Designing an antibody Fv against a DUF4351 protein

The target is a bacterial DUF4351 domain-containing protein, or possibly one domain of it. The site is mostly helical and mixes hydrophobic side chains with acidic and basic patches.

Target: MRYVTSVERIGYARGHQEGLAEGWRVEAVALVRKLLQRRVGMLPPVLDQRLEALSVDEFEALSEALLDFSALGDLEQWLAQP

Starting Fv: VH: QVQLQESGPGLVKPSETLSLTCTVSGGSISNVLQLWGWIRQPPGKGLEWIGSILVTGDTFYNPSLKSRVTISVDTSKNQFSLKMNSMTAADTAVYYCARSDFPKVEETGRRVGSLFDYWGQGTLVTVSS VL: QSALTQPPSVSGAPGQRVAISCTGSSANIGAGYYVHWYQQLPRTAPKLLIYGGIYRPSGVPDRFSGSQSGTSASLVITGLQPEDEADYFCQSYLSSVPQYVFGTGTKVTVL

In silico complex, binder last:
């Protein structure tokens, strides 16, 4: 039997992932927030909200950039870029 | 292929400090979203997360062990280490180093929560006089 | 503090179905955190078996499947094989970061 269970799995996987989408973001954002707080201090609520709204690609880029942050202005400048 | 290998003494006297090192090969300690952790397993028992360290040097510890544990990283040697003070017989266990990551699901392109994707082989540490 | 509870053991004959529960709380699985499963063969390190609740890494047979809903998760083994005799651990996350929690572990015995 040649059966395309991969197509059925893709549809099932997408439904499962969407139901749990917030789980991974909450986990990863909380990690990066803690790192940022250690490097730049307490985050103002507006920047904290911006952090939670980042795309996956933006979030990964931030995770690399924060290695060089030393002040809140570094985060503000990074977030202001297109 | 990332590989992790524990090294250190297999025997520690009561009240002394355990010191273990994990050497990473086939990859590097460089990504801030990867955590490098220590997990232990007493003989015949379950898994207990001890703590983890980031490339930045920032550490996270199991609250029940935090007062006795120090984890450090040396990126130039591609190593991270565990020190655990005041060892007792209850600390006899297999000690694993492991990497955790947020992997992408191939089917959806989305990430899932952090998990331990690479483990060392484990090293038995016996606390005995 | 917030444990993931698993049955201590389950057993089945070759070819049968066994299921392993992982019972959590609103602080972990119930908060929407993914559940991962590890297989630990005798005298070896744990190895990732199921991730993100339902996904199999490359090389894991399709007789292993996972699910999660509400505050709990389940690992199912169909067509049980002698080599499936091992310890199985679920793992998730607490709302405080980072704090990993492992389940209490389940020994699967193949009769």
């Amino acid at each position: 039997m040649r059966y395309v269970t991969s197509v059925e799995r893709i549809g099932y996987a997408r439904g499962h992932q969407e139901g749990l989408a917030e789980g991974w973001r909450v986990e990863a954002v909380a990690l990066v927030r803690k790192l940022l707080q250690r490097r730049v201090g307490m985050l103002p609520p507006v920047l904290d909200q911006r952090l939670e709204a980042l795309s996956v690609d933006e979030f990964e880029a931030l995770s690399e950039a924060l290695l060089d942050f030393s002040a809140l202005g570094d985060l503000e400048q990074w977030l202001a870029q297109p | 292929q990332v590989q992790l290998q524990e090294s250190g003494p297999g025997l520690v006297k009561p009240s002394e400090t355990l010191s273990l090192t994990c050497t990473v090969s086939g990859g590097s300690i460089s990504n801030v979203l990867q955590l490098w952790g220590w997990i232990r397993q007493p003989p015949g028992k379950g898994l207990e997360w001890i703590g983890s360290i980031l490339v930045t040097g920032d550490t996270f510890y199991n609250p029940s062990l935090k007062s006795r544990v120090t984890i450090s990283v040396d990126t130039s040697k591609n190593q991270f280490s565990l020190k655990m003070n005041s060892m007792t017989a209850a600390d006899t266990a297999v000690y694993y180093c492991a990497r955790s990551d947020f992997p992408k699901v191939e089917e959806t392109g989305r990430r899932v929560g952090s998990l331990f994707d690479y483990w060392g082989q484990g090293t038995l540490v016996t606390v005995s006089s | 503090q917030s444990a993931l509870t698993q049955p201590p053991s389950v057993s089945g004959a070759p070819g049968q179905r066994v299921a392993i529960s992982c019972t959590g709380s609103s602080a972990n699985i119930g908060a929407g955190y993914y559940v991962h499963w590890y297989q630990q063969l005798p005298r070896t390190a744990p190895k990732l078996l199921i991730y993100g609740g339902i996904y199999r890494p490359s090389g894991v047979p399709d007789r292993f499947s996972g699910s999660q809903s509400g505050t709990s998760a389940s690992l199912v083994i169909t067509g049980l094989q002698p080599e499936d005799e091992a310890d199985y651990f679920c793992q998730s996350y607490l709302s405080s970061v980072p704090q990993y929690v492992f389940g209490t572990g389940t020994k699967v015995t193949v009769l």

Every structure and binding outcome here comes from prediction, not measurement. Binder residues carry H: (heavy chain) or L: (light chain), and target residues have no prefix. Numbering is sequential along each chain, not by an antibody scheme. Each round starts from the baseline, the best design so far.

Round 1 combines H:V55Y, H:R111Y, L:Y33H and L:Y34F. H:V55 has no stable contact, while H:R111 in CDR-H3 lies against W24 and salt-bridges E60. In CDR-L1, L:Y33 covers G23, V26 and E27, and L:Y34 touches L20 and hydrogen-bonds to Q17. Predicted affinity improves greatly, and this becomes the baseline. H:Y111 spans W24, V56, F59 and E60, with hydrogen bonds to E60 and Q17. L:H33 hydrogen-bonds to the G23 backbone, L:F34 covers H16, Q17 and L20, and H:Y55 grazes L67. Fuller hydrophobic packing probably helps, though no change is isolated.

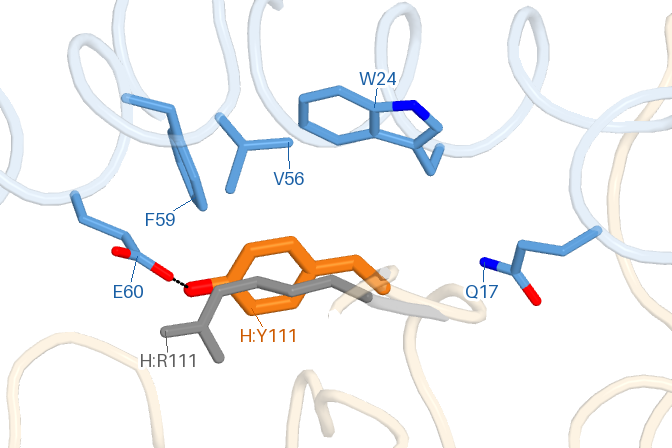
H:R111Y (old side chain gray, new orange) among target Q17, W24, V56, F59 and E60 (blue). These views use one predicted model apiece and draw its polar contacts as dashes; a bond that most other predictions lack is treated as absent in the text.

Round 2 makes L:I54L in CDR-L2, where isoleucine rests on Y12, A13 and H16. Modelled binding remains comparable, and the baseline stays. Leucine keeps those contacts and adds a backbone hydrogen bond to R9, while two other binder residues lose H16. Either aliphatic shape seems to fit.

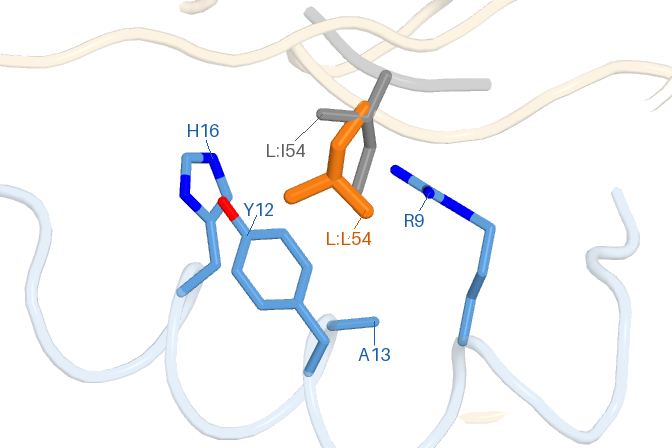
L:I54L beside target R9, Y12, A13 and H16.

Round 3 makes H:I29M at a CDR-H1 position with no lasting target contact. The change is predicted to benefit binding and joins the baseline. Methionine also stays off the target, so contacts do not explain the gain.

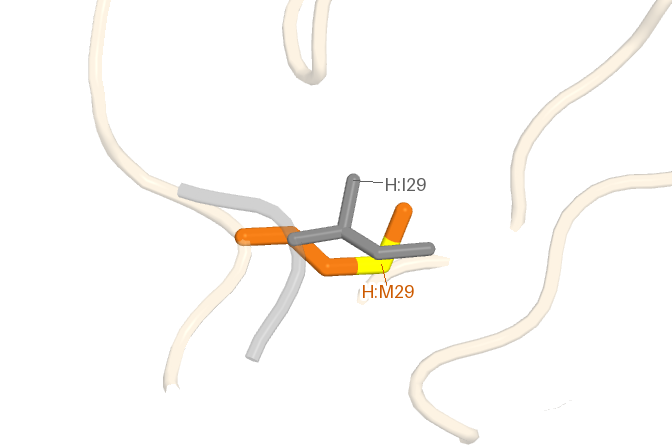
H:I29M, with no target residue close enough to draw.

Round 4 pairs H:D58L with L:Y100K. H:D58 in CDR-H2 touches L35 and salt-bridges R38 and R39, while L:Y100 grazes E27. The pair is predicted to make a far poorer binder and is dropped. H:L58 meets K34 and L35 but forfeits both salt bridges, and L:K100 still only grazes E27. Lost charge pairing is the likely cost.

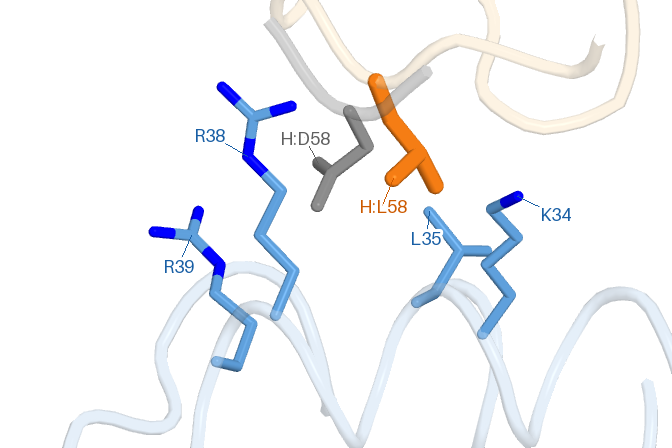
H:D58L beside target K34, L35, R38 and R39.

Round 5 tries H:V32Q, H:D58N, H:F102L and L:I54V. H:V32 touches S63 and L67, H:D58 pairs with the two arginines, H:F102 in CDR-H3 contacts W24, E27, A28 and F59, and L:I54 covers Y12, A13 and H16. Predicted engagement is far worse than the baseline's, and nothing is kept. No reliable pose emerges, so lost charge and smaller hydrophobic side chains are only possible causes.

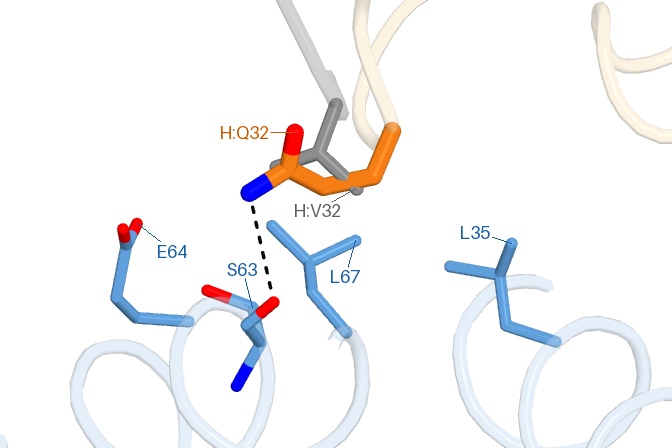
H:V32Q with target L35, S63, E64 and L67.

Round 6 pairs H:G113N with L:H33S. The glycine brushes E27, and the histidine lies on G23 and V26. Predicted affinity falls sharply, and the baseline stands. L:S33 loses its hold, H:N113 skims G23, W24 and E27, and the pose shifts, taking H:F102 and H:Y111 off F59. Either lost histidine packing or added bulk at the glycine could be responsible.

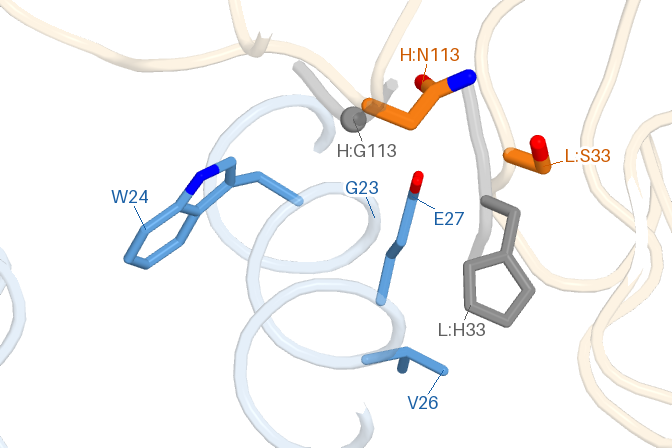
L:H33S and H:G113N near target G23, W24, V26 and E27.

Round 7 combines H:Y55L, H:Y111F, L:G32H and L:Y55W. H:Y55 grazes L67, H:Y111 spans W24, V56, F59 and E60, L:G32 brushes G23, and L:Y55 touches A13. Modelled binding deteriorates greatly, and the set is discarded. H:F111 loses F59 and the E60 hydrogen bond, H:L55 leaves the target, and H:D58 loses L35 and R39. These losses may outweigh the new contacts of L:H32 with G19 and L20. L:W55 still touches A13.

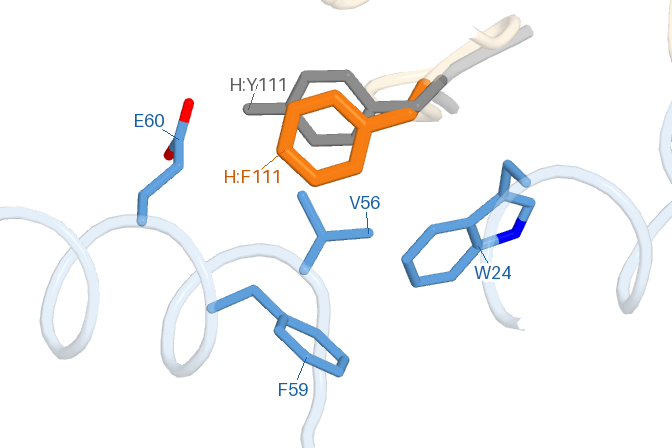
H:Y111F among target W24, V56, F59 and E60.

Round 8 tries H:F60S, H:F102M, L:F34L and L:I54L. H:F60 in CDR-H2 lies on L31 and K34, H:F102 sits by W24 and F59, and both light-chain residues meet the helix around H16. The set is predicted to be highly detrimental to binding and is not kept. The pose is uncertain, but removing three interface rings plausibly costs too much packing.

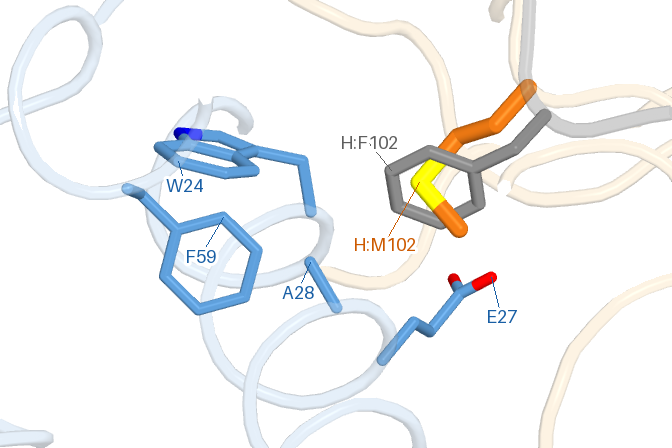
H:F102M with target W24, E27, A28 and F59.

Round 9 makes H:T56S, H:F60Y, H:F102Y and L:G32P. H:T56 skims R38, R39 and L67, L:G32 brushes G23, and the phenylalanines sit as before. The predicted result is a much poorer binder, so the baseline holds. Again there is no dependable pose. Hydroxyls may suit the greasy patches badly, or proline may distort CDR-L1.

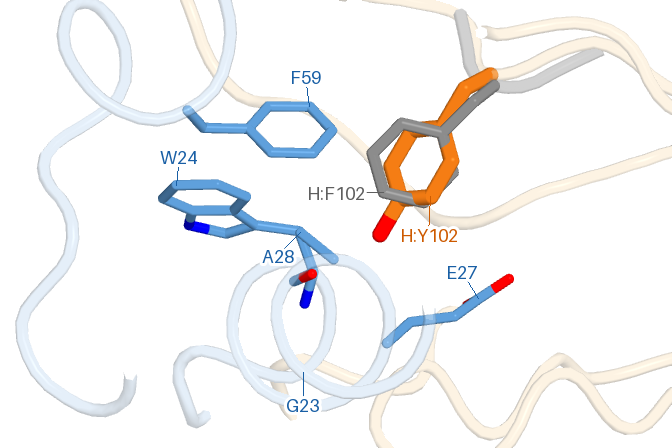
H:F102Y laid onto the earlier design's pose, with target G23, W24, E27, A28 and F59.

Round 10 pairs H:S114V with L:P98E. H:S114 in CDR-H3 makes backbone and side-chain hydrogen bonds to E27, while L:P98 in CDR-L3 has no stable contact. The target is predicted to be better engaged, and both changes enter the baseline. H:V114 keeps only the backbone bond, suggesting the hydroxyl is dispensable, and L:E98 just reaches A30 and R33. Attraction to R33 may contribute, as may new packing of H:F60 against L35 and H:T108 against A13.

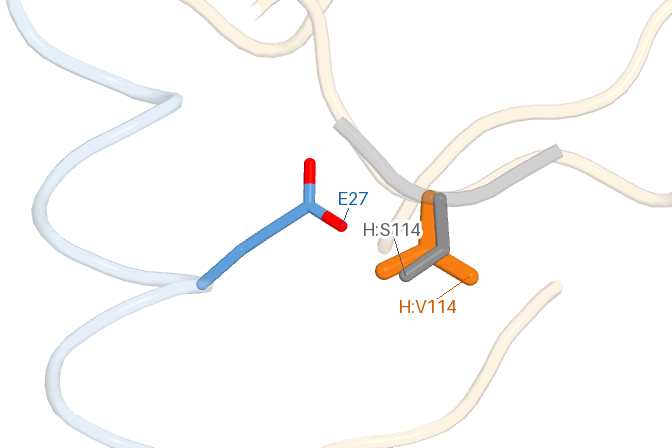
H:S114V beside target E27.

Round 11 combines H:F60Y and H:P103K. The phenylalanine covers L31, K34 and L35, and the CDR-H3 proline has no lasting contact. Predicted affinity is reduced, and neither is kept. H:Y60 retains its packing and hydrogen-bonds to the L31 backbone, H:K103 stays clear, and H:T108 loses A13. Burying a hydroxyl may cost more than its bond repays.

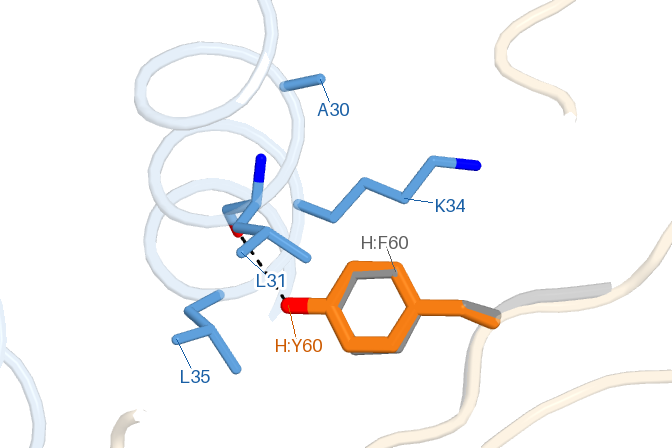
H:F60Y among target A30, L31, K34 and L35.

Round 12 makes H:R110E and L:V97T. The CDR-H3 arginine leans on Q17, and the valine has no regular target partner. Computed binding remains comparable, leaving the baseline in place. H:E110 keeps Q17 and adds a hydrogen bond to it, while L:T97 stays clear. Charge seems to matter little beside this neutral glutamine.

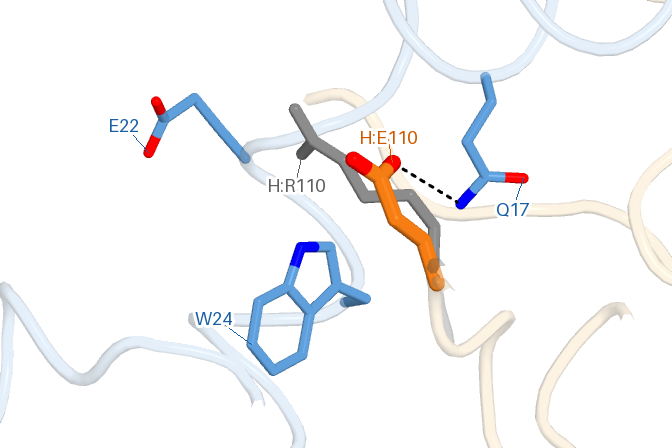
H:R110E near target Q17, E22 and W24.

Round 13 pairs H:P103K, off the contact surface, with H:R110E, against Q17. The pair is predicted to be about neutral for binding and is not adopted. H:E110 still touches Q17 and H:K103 finds no partner, though some contacts with A13 and H16 lapse. This points to H:F60Y as the likelier liability in round 11.

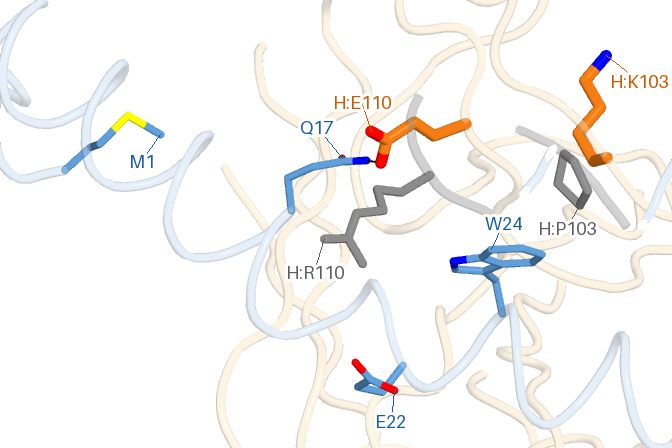
H:R110E and H:P103K with target M1, Q17, E22 and W24.

Round 14 makes H:D101I at a CDR-H3 position without stable target contact. The binder is predicted to be essentially unchanged, and the baseline stays. Isoleucine makes no contact either, which may explain the tolerance, although H:F60 loses L35.

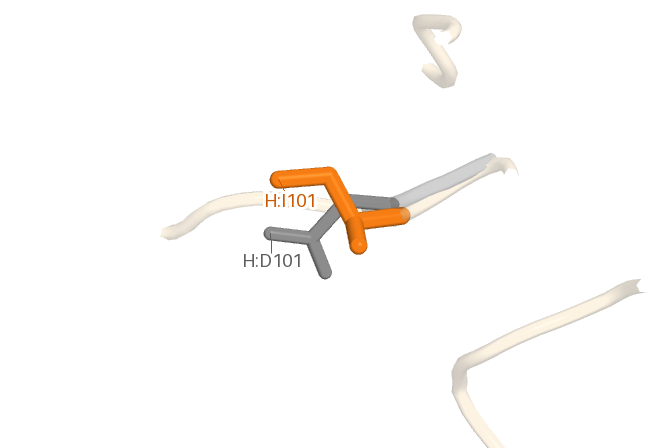
H:D101I, with no target residue close enough to draw.

Round 15 restores two starting residues through H:Y111R and L:H33Y. The tyrosine spans W24, V56, F59 and E60, and the histidine covers V26 and hydrogen-bonds to G23. Modelled engagement is far worse than the baseline's, and both are dropped. H:R111 salt-bridges E60 but gives up the three hydrophobic partners, while L:Y33 packs without the hydrogen bond. This pair probably supplies much of round 1's gain, in unknown shares.

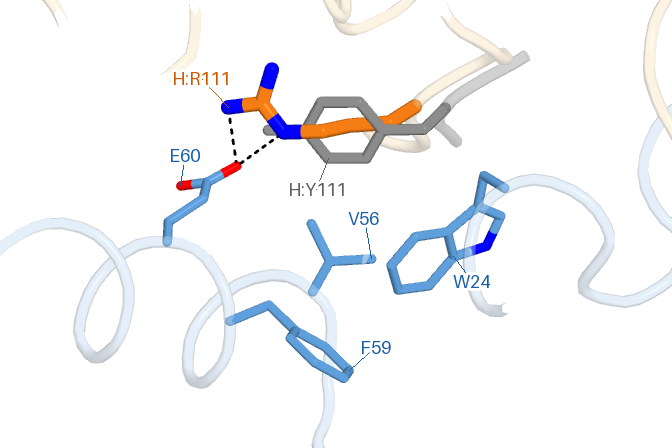
H:Y111R among target W24, V56, F59 and E60.

The best design is that of round 10, predicted to bind far better than the start and modelled with a confident interface. It carries H:I29M, H:V55Y, H:R111Y, H:S114V, L:Y33H, L:Y34F and L:P98E.

Final Fv: VH: QVQLQESGPGLVKPSETLSLTCTVSGGSMSNVLQLWGWIRQPPGKGLEWIGSILYTGDTFYNPSLKSRVTISVDTSKNQFSLKMNSMTAADTAVYYCARSDFPKVEETGRYVGVLFDYWGQGTLVTVSS VL: QSALTQPPSVSGAPGQRVAISCTGSSANIGAGHFVHWYQQLPRTAPKLLIYGGIYRPSGVPDRFSGSQSGTSASLVITGLQPEDEADYFCQSYLSSVEQYVFGTGTKVTVL

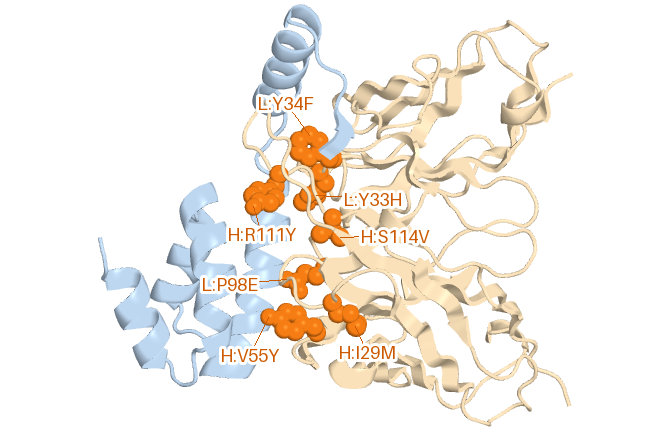
The final complex, with the target pale blue, the binder pale orange and side chains that differ from the start as orange spheres.

The predictions favor rings laid along the target's helices: tyrosine at H:111 across W24, V56 and F59 with a hydrogen bond to E60, and phenylalanines at H:102 by A28 and F59, at H:60 by L31 and L35, and at L:34 by H16 and L20. They also favor histidine at L:33 against the G23 backbone, aspartate at H:58 facing R38 and R39, and isoleucine or leucine at L:54. H:M29 and the pair H:V114 and L:E98 are worth keeping, while H:101 and H:110 appear tolerant. The predictions disfavor neutralizing H:D58, removing the interface rings or adding hydroxyls to the two heavy-chain phenylalanines, though each of these warnings rests on rounds with several changes.